Reading an antibody interface with a DUF952 protein

The surface this antibody covers is a helical stretch, the loop that follows it, and two neighbouring loops rich in small or nonpolar residues. It belongs to a DUF952 domain-containing protein from Acetobacteraceae, and the sequence shown may be just one domain. Nothing here is measured: every structure and every binding outcome is a computed prediction.

Target sequence: MSQSLCHVATEADWSAAQAGEVYAPAALARDGFLHCCTEAQLGFVLARHFTGATGLLVLRFDPDRVGAAIEWVRSEPDQDPFPHLFGPLPTAAIVSATPA

Starting antibody Fv: VH: EVQLLESGGGLVQPGGSLRLSCAASGFNLNPSLMNWVRQAPGKGLEWVSSIFFSTGLTYYADSLKGRFTISRDNSKNTLYLQMNSLRAEDTAVYYCARLYESRFYIWGQGTLVTVSS VL: QSVLTQPPSASGTPGQRVTISCTGTSSNLGDDAEVSWYQQLPGTAPKLLIYGNNKRASGVPNRFSGSKSGTSASLAISGLRSEDFADYYCGTHGTSVGSFVFGGGTRLEIK

Computed backbone of the complex, before any changes:
């Protein structure tokens, strides 16, 4: 059983990852983790944080195949927690990359 | 109480080496992005290096070019900075700090490194 | 030399308002950049005041506020108190991945 997790990426960052073995955008070092979500949370994330944005992909990955820790963090008191990935996302763990 | 405590500073001659430690109490450093930031006497803050406790992925300031090595030990809840080939301009107070969402929100109290003959 | 430019000093009297500027370029303080501000009291470690350009860290009084416009950020301190005597640093991520840069710092004197 594998429920994929989602990460919203730019086309540029995904292209850079495909040239190597990991997805490690500048935002990883900037935030200290990658922002992730469940499939059920994806619509909320896109509407709240990416309205009007173009050139975005949804990376779906298997959380059992990442080497980095995942912590579920509540950013707002009235919000369900979101998964934060504290390290790079191996391309081998990515199961799909589809337009947002 | 959440605390970071640096140690290992002291007086060293140019060309020498020191290893700094940063121990956390009240929280686990894993999986955080932990950092060293230094401050030369009378000068401003300068970021040195960072490491993800989860994976060991590291970043370094360009100016340090292989003289410093950041590391961690998850079992001891401790961050390290190995400093080799020390120069007078490395004289500073060295702080460890935790980064979260583009900010250093937990800082240690610092440890002084003096590089002098 | 600092990538982010701050005045080296500022001053005010108790009860007044002061602003401290932090000026960068489109490469480090562009539209998507986020600025944080740190207070360093004499002889102590830095402490986070402001993050995300304008959000106060936990426990920071509302007389501290931040803003960013274009390639400039500002820290405003109203109702100045003698305990506000400190150095103040802005910071943001640098152009190299994983790097972080601070302004040169501003020494605030309370007269």
């Amino acid at each position: 059983m594998s429920q994929s997790l989602c990460h919203v990426a730019t086309e540029a960052d995904w292209s850079a990852a495909q040239a190597g073995e990991v997805y490690a955008p500048a935002a990883l070092a900037r935030d200290g983790f990658l922002h992730c979500c469940t499939e059920a949370q994806l619509g909320f994330v896109l509407a709240r944080h990416f309205t009007g944005a173009t050139g975005l992909l949804v990376l779906r990955f298997d959380p059992d195949r990442v080497g980095a820790a995942i912590e579920w963090v509540r950013s707002e008191p009235d919000q369900d927690p979101f998964p934060h990935l504290f390290g790079p996302l191996p391309t081998a763990a990515i199961v799909s990359a589809t337009p947002a | 109480e959440v605390q970071l405590l640096e140690s290992g500073g002291g007086l060293v001659q140019p060309g020498g080496s020191l290893r700094l430690s940063c121990a956390a109490s009240g929280f686990n450093l894993n999986p955080s992005l932990m950092n060293w930031v230094r401050q030369a006497p009378g000068k401003g803050l300068e970021w040195v290096s960072s490491i993800f406790f989860s994976t060991g992925l590291t970043y370094y300031a360009d100016s340090l070019k292989g003289r410093f090595t950041i590391s961690r030990d998850n079992s001891k809840n401790t961050l390290y900075l190995q400093m080799n080939s020390l120069r007078a301009e490395d004289t500073a107070v060295y702080y460890c700090a935790r980064l979260y969402e583009s900010r250093f929100y937990i800082w240690g109290q610092g440890t002084l490194v003096t590089v002098s003959s | 030399q600092s990538v982010l430019t701050q005045p080296p000093s500022a001053s005010g009297t108790p009860g007044q308002r002061v602003t401290i500027s932090c000026t960068g370029t489109s490469s480090n303080l562009g539209d998507d950049a986020e600025v944080s501000w740190y207070q360093q009291l004499p002889g102590t470690a830095p402490k986070l005041l402001i993050y995300g350009n304008n959000k106060r860290a936990s426990g920071v009084p509302n007389r501290f506020s931040g803003s960013k416009s274009g390639t400039s950020a500002s820290l405003a301190i109203s109702g100045l108190r003698s305990e506000d005597f400190a150095d103040y640093y802005c910071g943001t991520h640098g152009t190299s991945v994983g790097s972080f840069v601070f302004g040169g710092g501003t020494r605030l004197e309370i007269k």

Numbering runs sequentially along each chain rather than following an antibody scheme. Antibody residues are marked heavy or light. Each step is compared with the parent, the best design up to that point.

1. Q: Following heavy Tyr59Asp, how does the antibody compare with the parent in predicted binding? A: It is predicted to bind far worse. In CDR-H2, heavy Tyr59 rests against Ala29 of the target helix. The aspartate variant has no reliable pose, so its contacts are unknown. A short, charged side chain is probably a poor cover for an alanine methyl group. The starting design remains the parent.

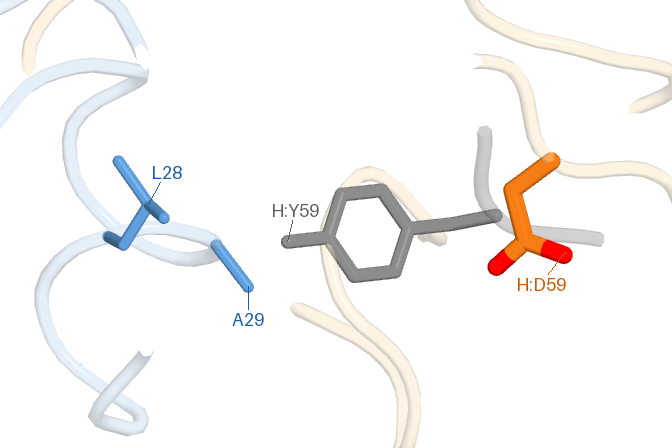
Heavy Tyr59Asp beside target Leu28 and Ala29, with the old side chain in gray, the new one in orange and target residues in blue. Each close-up shows one of several predicted models, with close polar atoms joined by dashes; some don't hold up in repeat predictions, and the text doesn't count them.

2. Q: What is the predicted effect of heavy Glu101Ile on binding? A: Strongly unfavourable: modelled binding suffers badly. At this CDR-H3 position, both residues make a backbone-to-backbone hydrogen bond with target Asp31 and lie against target Phe33. The variant even adds packing elsewhere, on target Ala68, Phe86 and Pro88, so the contacts do not explain the loss. Glutamate stays.

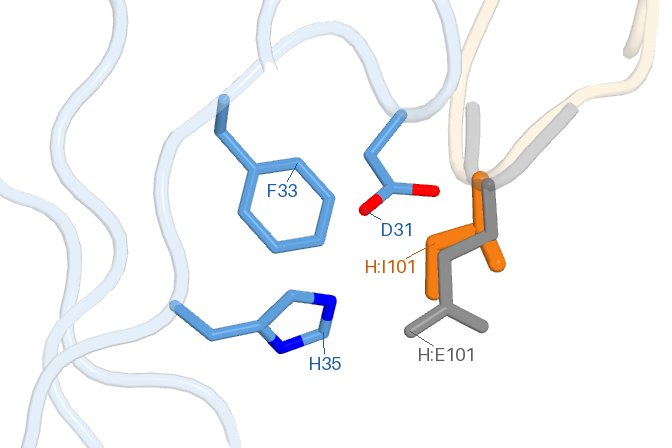
Heavy Glu101Ile with target Asp31, Phe33 and His35.

3. Q: Could you tell me whether heavy Ser54His improves affinity? A: Yes, predicted affinity improves. Heavy Ser54, in CDR-H2, hydrogen-bonds to the backbone of target Ala69. Histidine keeps that bond and adds another to the backbone of target Gly67. Meanwhile heavy Thr55 gains contact with target Pro88, and heavy Tyr100 with target Phe86. A longer polar side chain seems to suit a loop whose small residues leave its backbone accessible. This variant becomes the parent.

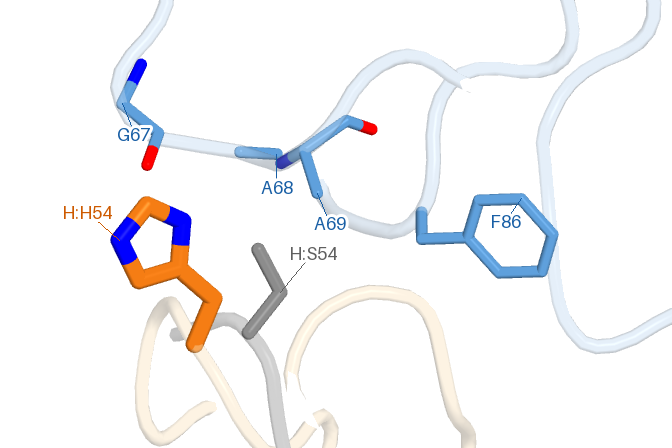
Heavy Ser54His with target Gly67, Ala68, Ala69 and Phe86.

4. Q: Does heavy Phe52Tyr make the antibody stickier to the target? A: No, it is predicted to be much less sticky. Heavy Phe52, in CDR-H2, nestles among target Leu28, Gly32, Phe86 and Gly87. With tyrosine, no dependable pose emerges. The added hydroxyl may be costly to bury in this close, largely nonpolar site. The parent is unchanged.

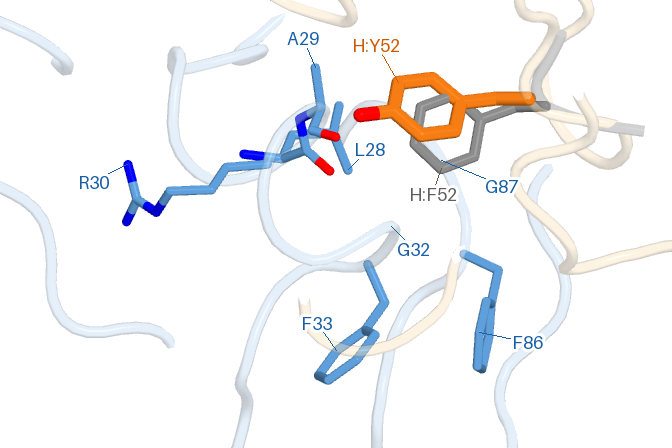
Heavy Phe52Tyr, with the variant laid onto the parent's pose, among target Leu28, Gly32, Phe86 and Gly87.

5. Q: With heavy His54Trp, how does modelled binding compare with the parent's? A: The variant is predicted to bind worse. Tryptophan retains the hydrogen bond to the target Gly67 backbone and leans on target Ala68, but loses the bond to target Ala69. Histidine has two ring nitrogens and tryptophan only one, so reaching both backbone sites may matter more than ring size. Histidine is kept.

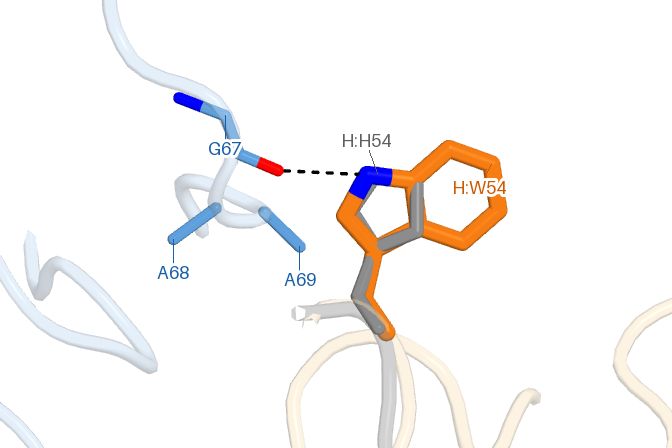
Heavy His54Trp with target Gly67, Ala68 and Ala69.

6. Q: How would you characterise the effect of heavy Leu99Lys? A: Strongly unfavourable: predicted binding falls a long way. Heavy Leu99, in CDR-H3, only grazes the target from Ala29 to Gly32. The lysine variant cannot be placed with confidence, so no contacts explain the result. One possibility is that, in this parent, a new positive charge near target Arg30 has nothing to offset it. The substitution is set aside.

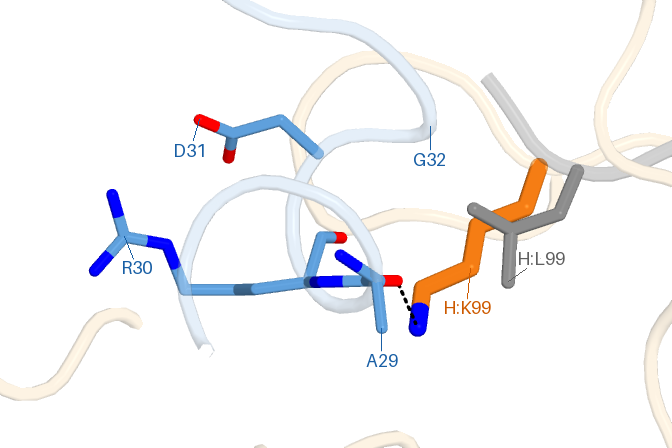
Heavy Leu99Lys with target Ala29, Arg30, Asp31 and Gly32.

7. Q: Can you say whether heavy Phe52Gln raises affinity? A: No, computed affinity drops sharply. The antibody adopts a different pose, in which glutamine hydrogen-bonds to the backbone of target Ala29 and Arg30 and touches target Asp31. The ring's packing against target Leu28, Gly32, Phe86 and Gly87 is gone, and the polar contacts apparently cannot replace it. Phenylalanine stays.

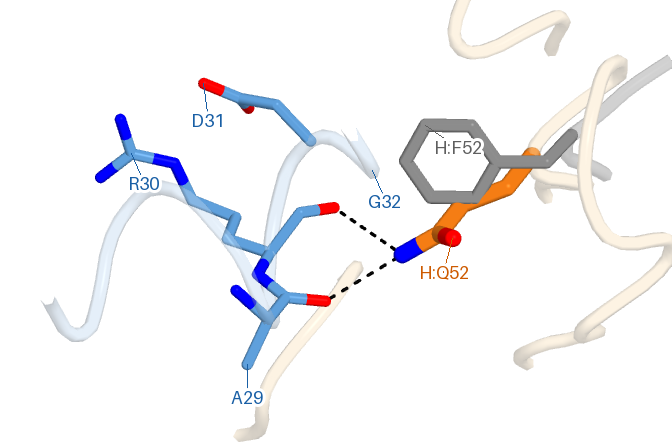
Heavy Phe52Gln, with the parent laid onto the new pose, beside target Ala29, Arg30, Asp31 and Gly32.

8. Q: Is the antibody stickier with heavy Leu57Phe? A: Yes, it is predicted to be stickier. Heavy Leu57, in CDR-H2, touches only target Pro88. Phenylalanine keeps that contact and extends to target Ala24, although heavy Thr55 loses its own contact with the proline. Aromatic rings pack well against proline, and this one plausibly helps by bridging two target loops. The variant becomes the parent.

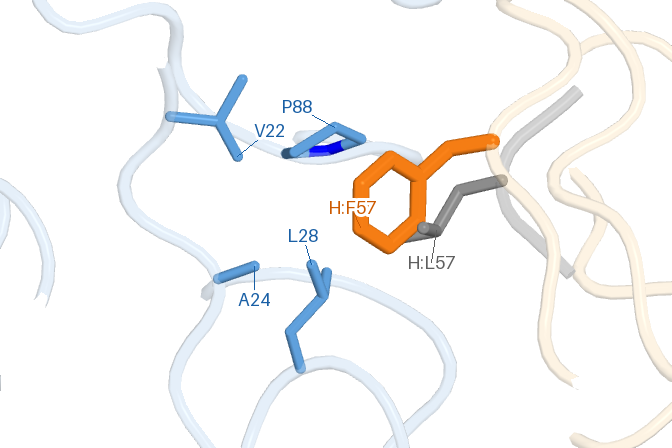
Heavy Leu57Phe with target Val22, Ala24, Leu28 and Pro88.

9. Q: Following heavy Phe52Tyr in this new parent, how does binding compare? A: It is predicted to be far worse. Heavy Phe52 still sits against target Leu28, Gly32, Phe86 and Gly87, and tyrosine again yields no trustworthy pose. The new ring at heavy position 57 does not appear to make the hydroxyl any more welcome. The parent stands.

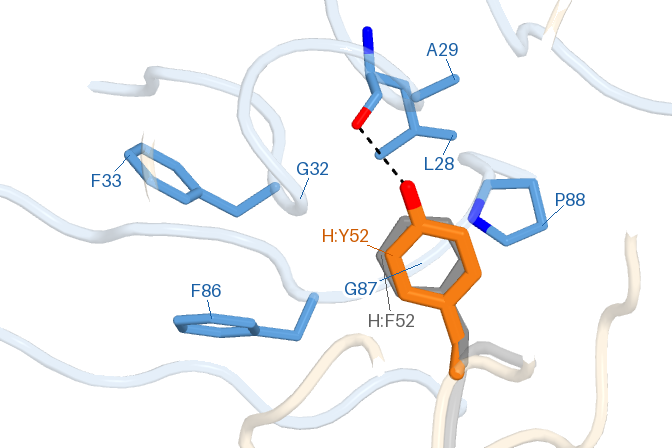
Heavy Phe52Tyr with target Leu28, Gly32, Phe86 and Gly87.

10. Q: What is the combined effect of heavy Thr55Val, heavy Leu99Lys and light His93Asp? A: Favourable: predicted binding improves. In CDR-H2, heavy Val55 keeps threonine's contact with target Ala68 and adds target Gly67. Where leucine made only glancing contact, heavy Lys99 hydrogen-bonds to the target Ala29 backbone and lies along target Arg30. In CDR-L3, light Asp93 still touches that arginine but lacks histidine's hydrogen bond to its backbone. Heavy Ser102 also loses one bond there, while heavy His54 gains packing and a backbone hydrogen bond at target Ala69. Lysine fares badly alone in step 6, so context matters; perhaps the aspartate offsets the positive charges. This step cannot apportion credit, and all three substitutions are carried forward.

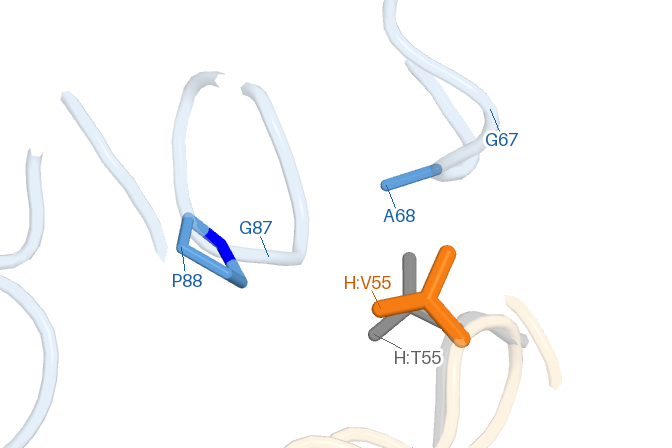
Heavy Thr55Val with target Gly67, Ala68, Gly87 and Pro88.

11. Q: Could you tell me whether heavy Leu33Val, heavy Tyr59Asn and heavy Arg98Phe together improve affinity? A: No, predicted affinity drops steeply. In the parent, heavy Leu33 of CDR-H1 covers target Ala29 and Gly32, heavy Tyr59 also meets target Ala29, and heavy Arg98 of CDR-H3 just brushes target Phe86. The variant's pose is too uncertain to read. Shrinking two side chains around the same alanine may weaken the packing, but no single substitution can be blamed. None is kept.

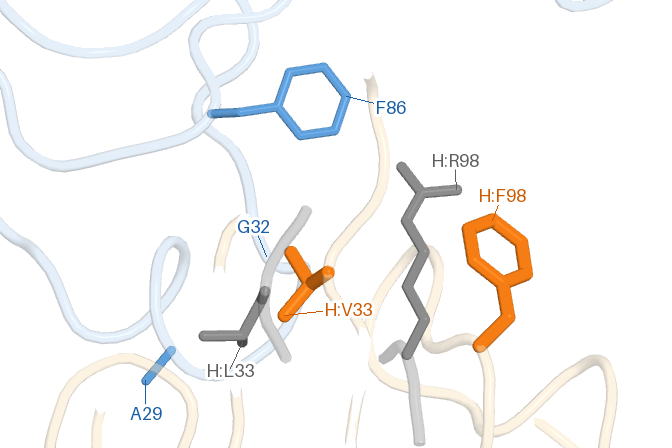
Heavy Leu33Val and heavy Arg98Phe with target Ala29, Gly32 and Phe86.

12. Q: Does light Asp93His make the antibody stickier? A: No, it is modelled as less sticky. Both side chains lie against target Arg30, and with histidine, heavy Ser102 regains a hydrogen bond to that residue's backbone. This reversal isolates one substitution from step 10 and shows that aspartate helps in the present setting. Its negative charge near target Arg30 and heavy Lys99 is a plausible reason, though no salt bridge to the target is seen. Aspartate stays.

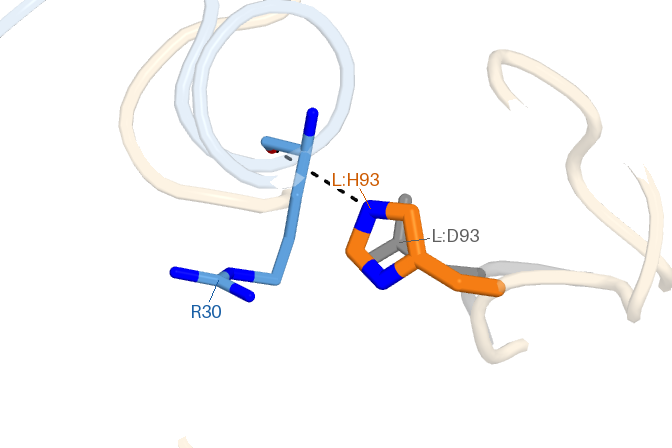
Light Asp93His with target Arg30.

13. Q: After heavy Val55Ile, how does the antibody compare with the parent? A: It is predicted to bind far worse. Isoleucine touches target Gly67 and Ala68 just as valine does, but neighbouring heavy His54 no longer packs against target Ala69. The extra carbon may crowd a snug fit, although so small a change in contacts hardly accounts for so large a loss. Valine is retained.

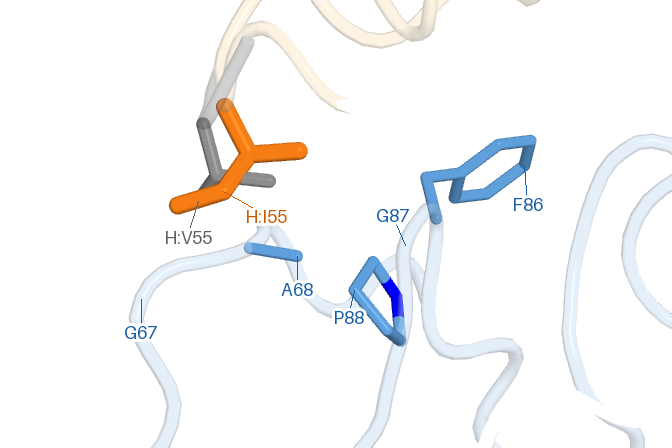
Heavy Val55Ile with target Gly67, Ala68, Phe86, Gly87 and Pro88.

14. Q: How would you characterise the effect of heavy Lys99Gln? A: Strongly unfavourable: computed binding suffers greatly. Lysine's hydrogen bond to the target Ala29 backbone and its packing on target Arg30 give way to faint contact with both. Heavy Tyr100 also loses its packing on target Phe86, while heavy Ser102 recovers a bond to the target Arg30 backbone. With light Asp93 present, lysine's reach and charge seem to supply something the shorter, neutral glutamine cannot. Lysine stays.

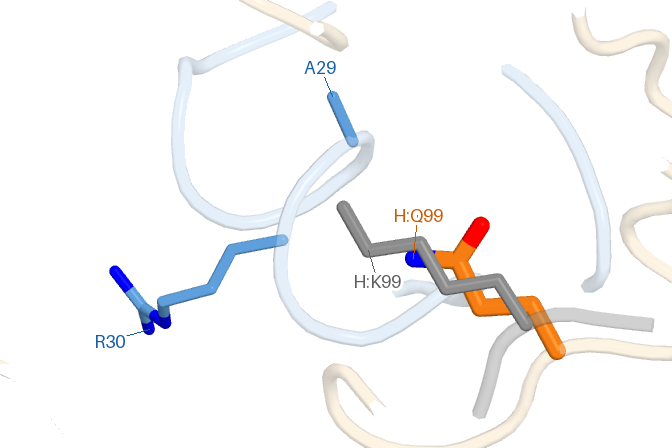
Heavy Lys99Gln with target Ala29 and Arg30.

15. Q: Can you say whether heavy Leu33Ala raises affinity? A: No, predicted affinity falls sharply. Leucine lies across target Ala29 and Gly32, whereas the alanine variant settles into no convincing pose. These target residues offer almost no bulk, so the antibody probably has to supply it, and a methyl group falls short. The parent is unchanged.

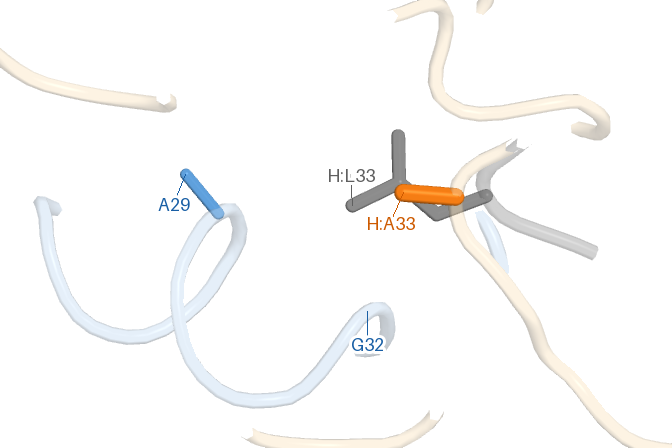
Heavy Leu33Ala, with the variant laid onto the parent's pose, beside target Ala29 and Gly32.

16. Q: Is the antibody stickier with heavy Leu33Gln? A: No, it is expected to be far less sticky. Glutamine is close to leucine in size, yet here too the pose is unreliable. Together with step 15, this suggests that covering target Ala29 and Gly32 takes nonpolar character as well as bulk. Leucine is kept.

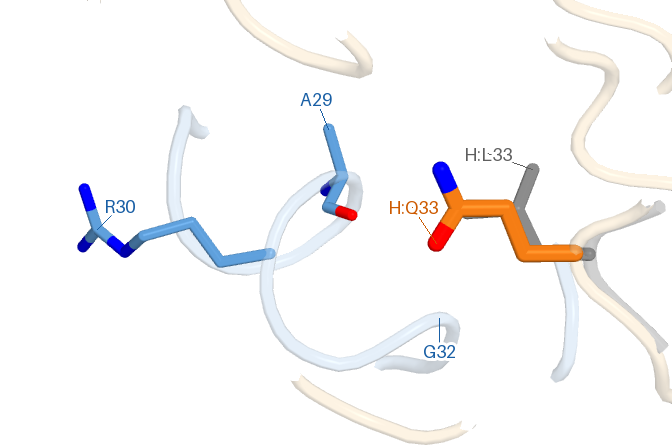
Heavy Leu33Gln, with the variant laid onto the parent's pose, beside target Ala29, Arg30 and Gly32.

17. Q: Following heavy Phe52Tyr, heavy Phe57Leu and heavy Ser102Arg, how does binding compare with the parent's? A: It is predicted to be far worse. Heavy Tyr52 keeps phenylalanine's packing and adds hydrogen bonds to the backbone of target Leu28 and Ala29. Heavy Leu57 holds target Pro88 but gives up target Ala24. In CDR-H3, heavy Arg102 preserves the backbone-to-backbone bond with target Arg30 and packs against it, bringing two positive charges close together. Heavy Arg98 gains a salt bridge with target Glu71, but three contacts disappear: heavy Leu33 with target Ala29, light Val97 with target Ala26, and the bond from heavy His54 to target Ala69. Repulsion and lost packing may outweigh the new bonds, though the three substitutions cannot be separated. None is carried forward.

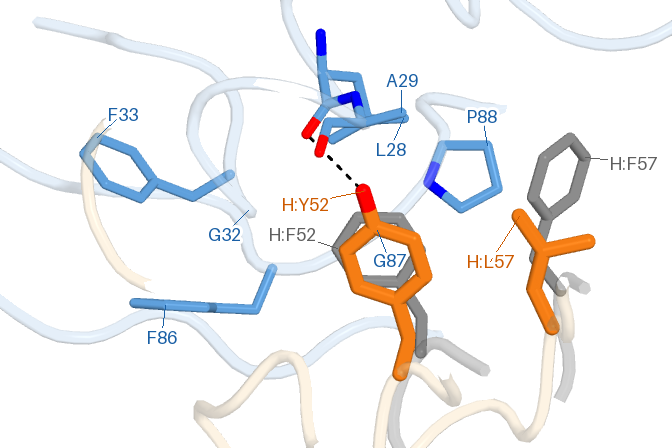
Heavy Phe52Tyr and heavy Phe57Leu with target Leu28, Ala29, Gly32, Phe86 and Pro88.

The best design overall comes from step 10 and carries heavy Ser54His, Thr55Val, Leu57Phe and Leu99Lys, plus light His93Asp. It is predicted to bind far better than the starting antibody, and its interface is modelled with confidence.

Final antibody Fv: VH: EVQLLESGGGLVQPGGSLRLSCAASGFNLNPSLMNWVRQAPGKGLEWVSSIFFHVGFTYYADSLKGRFTISRDNSKNTLYLQMNSLRAEDTAVYYCARKYESRFYIWGQGTLVTVSS VL: QSVLTQPPSASGTPGQRVTISCTGTSSNLGDDAEVSWYQQLPGTAPKLLIYGNNKRASGVPNRFSGSKSGTSASLAISGLRSEDFADYYCGTDGTSVGSFVFGGGTRLEIK

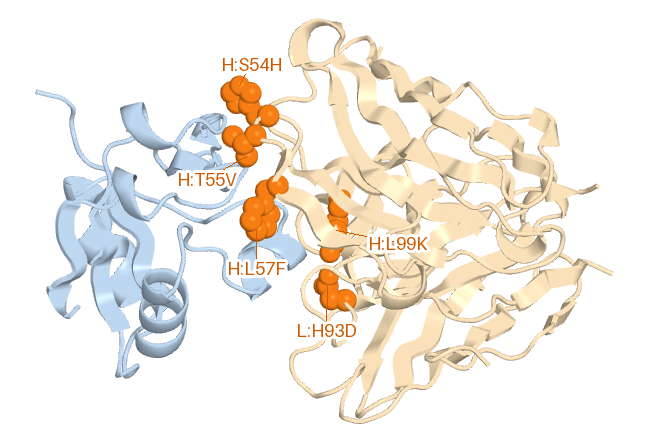
The whole final complex, with the target in pale blue, the antibody in pale orange and the side chains that differ from the start as orange spheres.

For this target, the predictions favour nonpolar cover over the helix and adjoining loops: heavy Phe52 among target Leu28, Gly32, Phe86 and Gly87, heavy Leu33 and Tyr59 over target Ala29, and heavy Phe57 between target Ala24 and Pro88. Along the target loop from Gly67 to Ala69, they favour a histidine at heavy 54 that bonds to the backbone, with a compact valine at heavy 55. Around target Arg30, they favour heavy Lys99 in the company of light Asp93. Heavy Glu101 and Ser102 pair with the target backbone at Asp31 and Arg30, and heavy Tyr100, never varied, meets target Phe33, His84 and Phe86.

The predictions argue against polar groups at heavy 52, small or polar side chains at heavy 33, aspartate at heavy 59, tryptophan at heavy 54, isoleucine at heavy 55 or 101, and glutamine at heavy 99. More tentatively, they discourage positive charge near target Arg30 that has no acidic partner.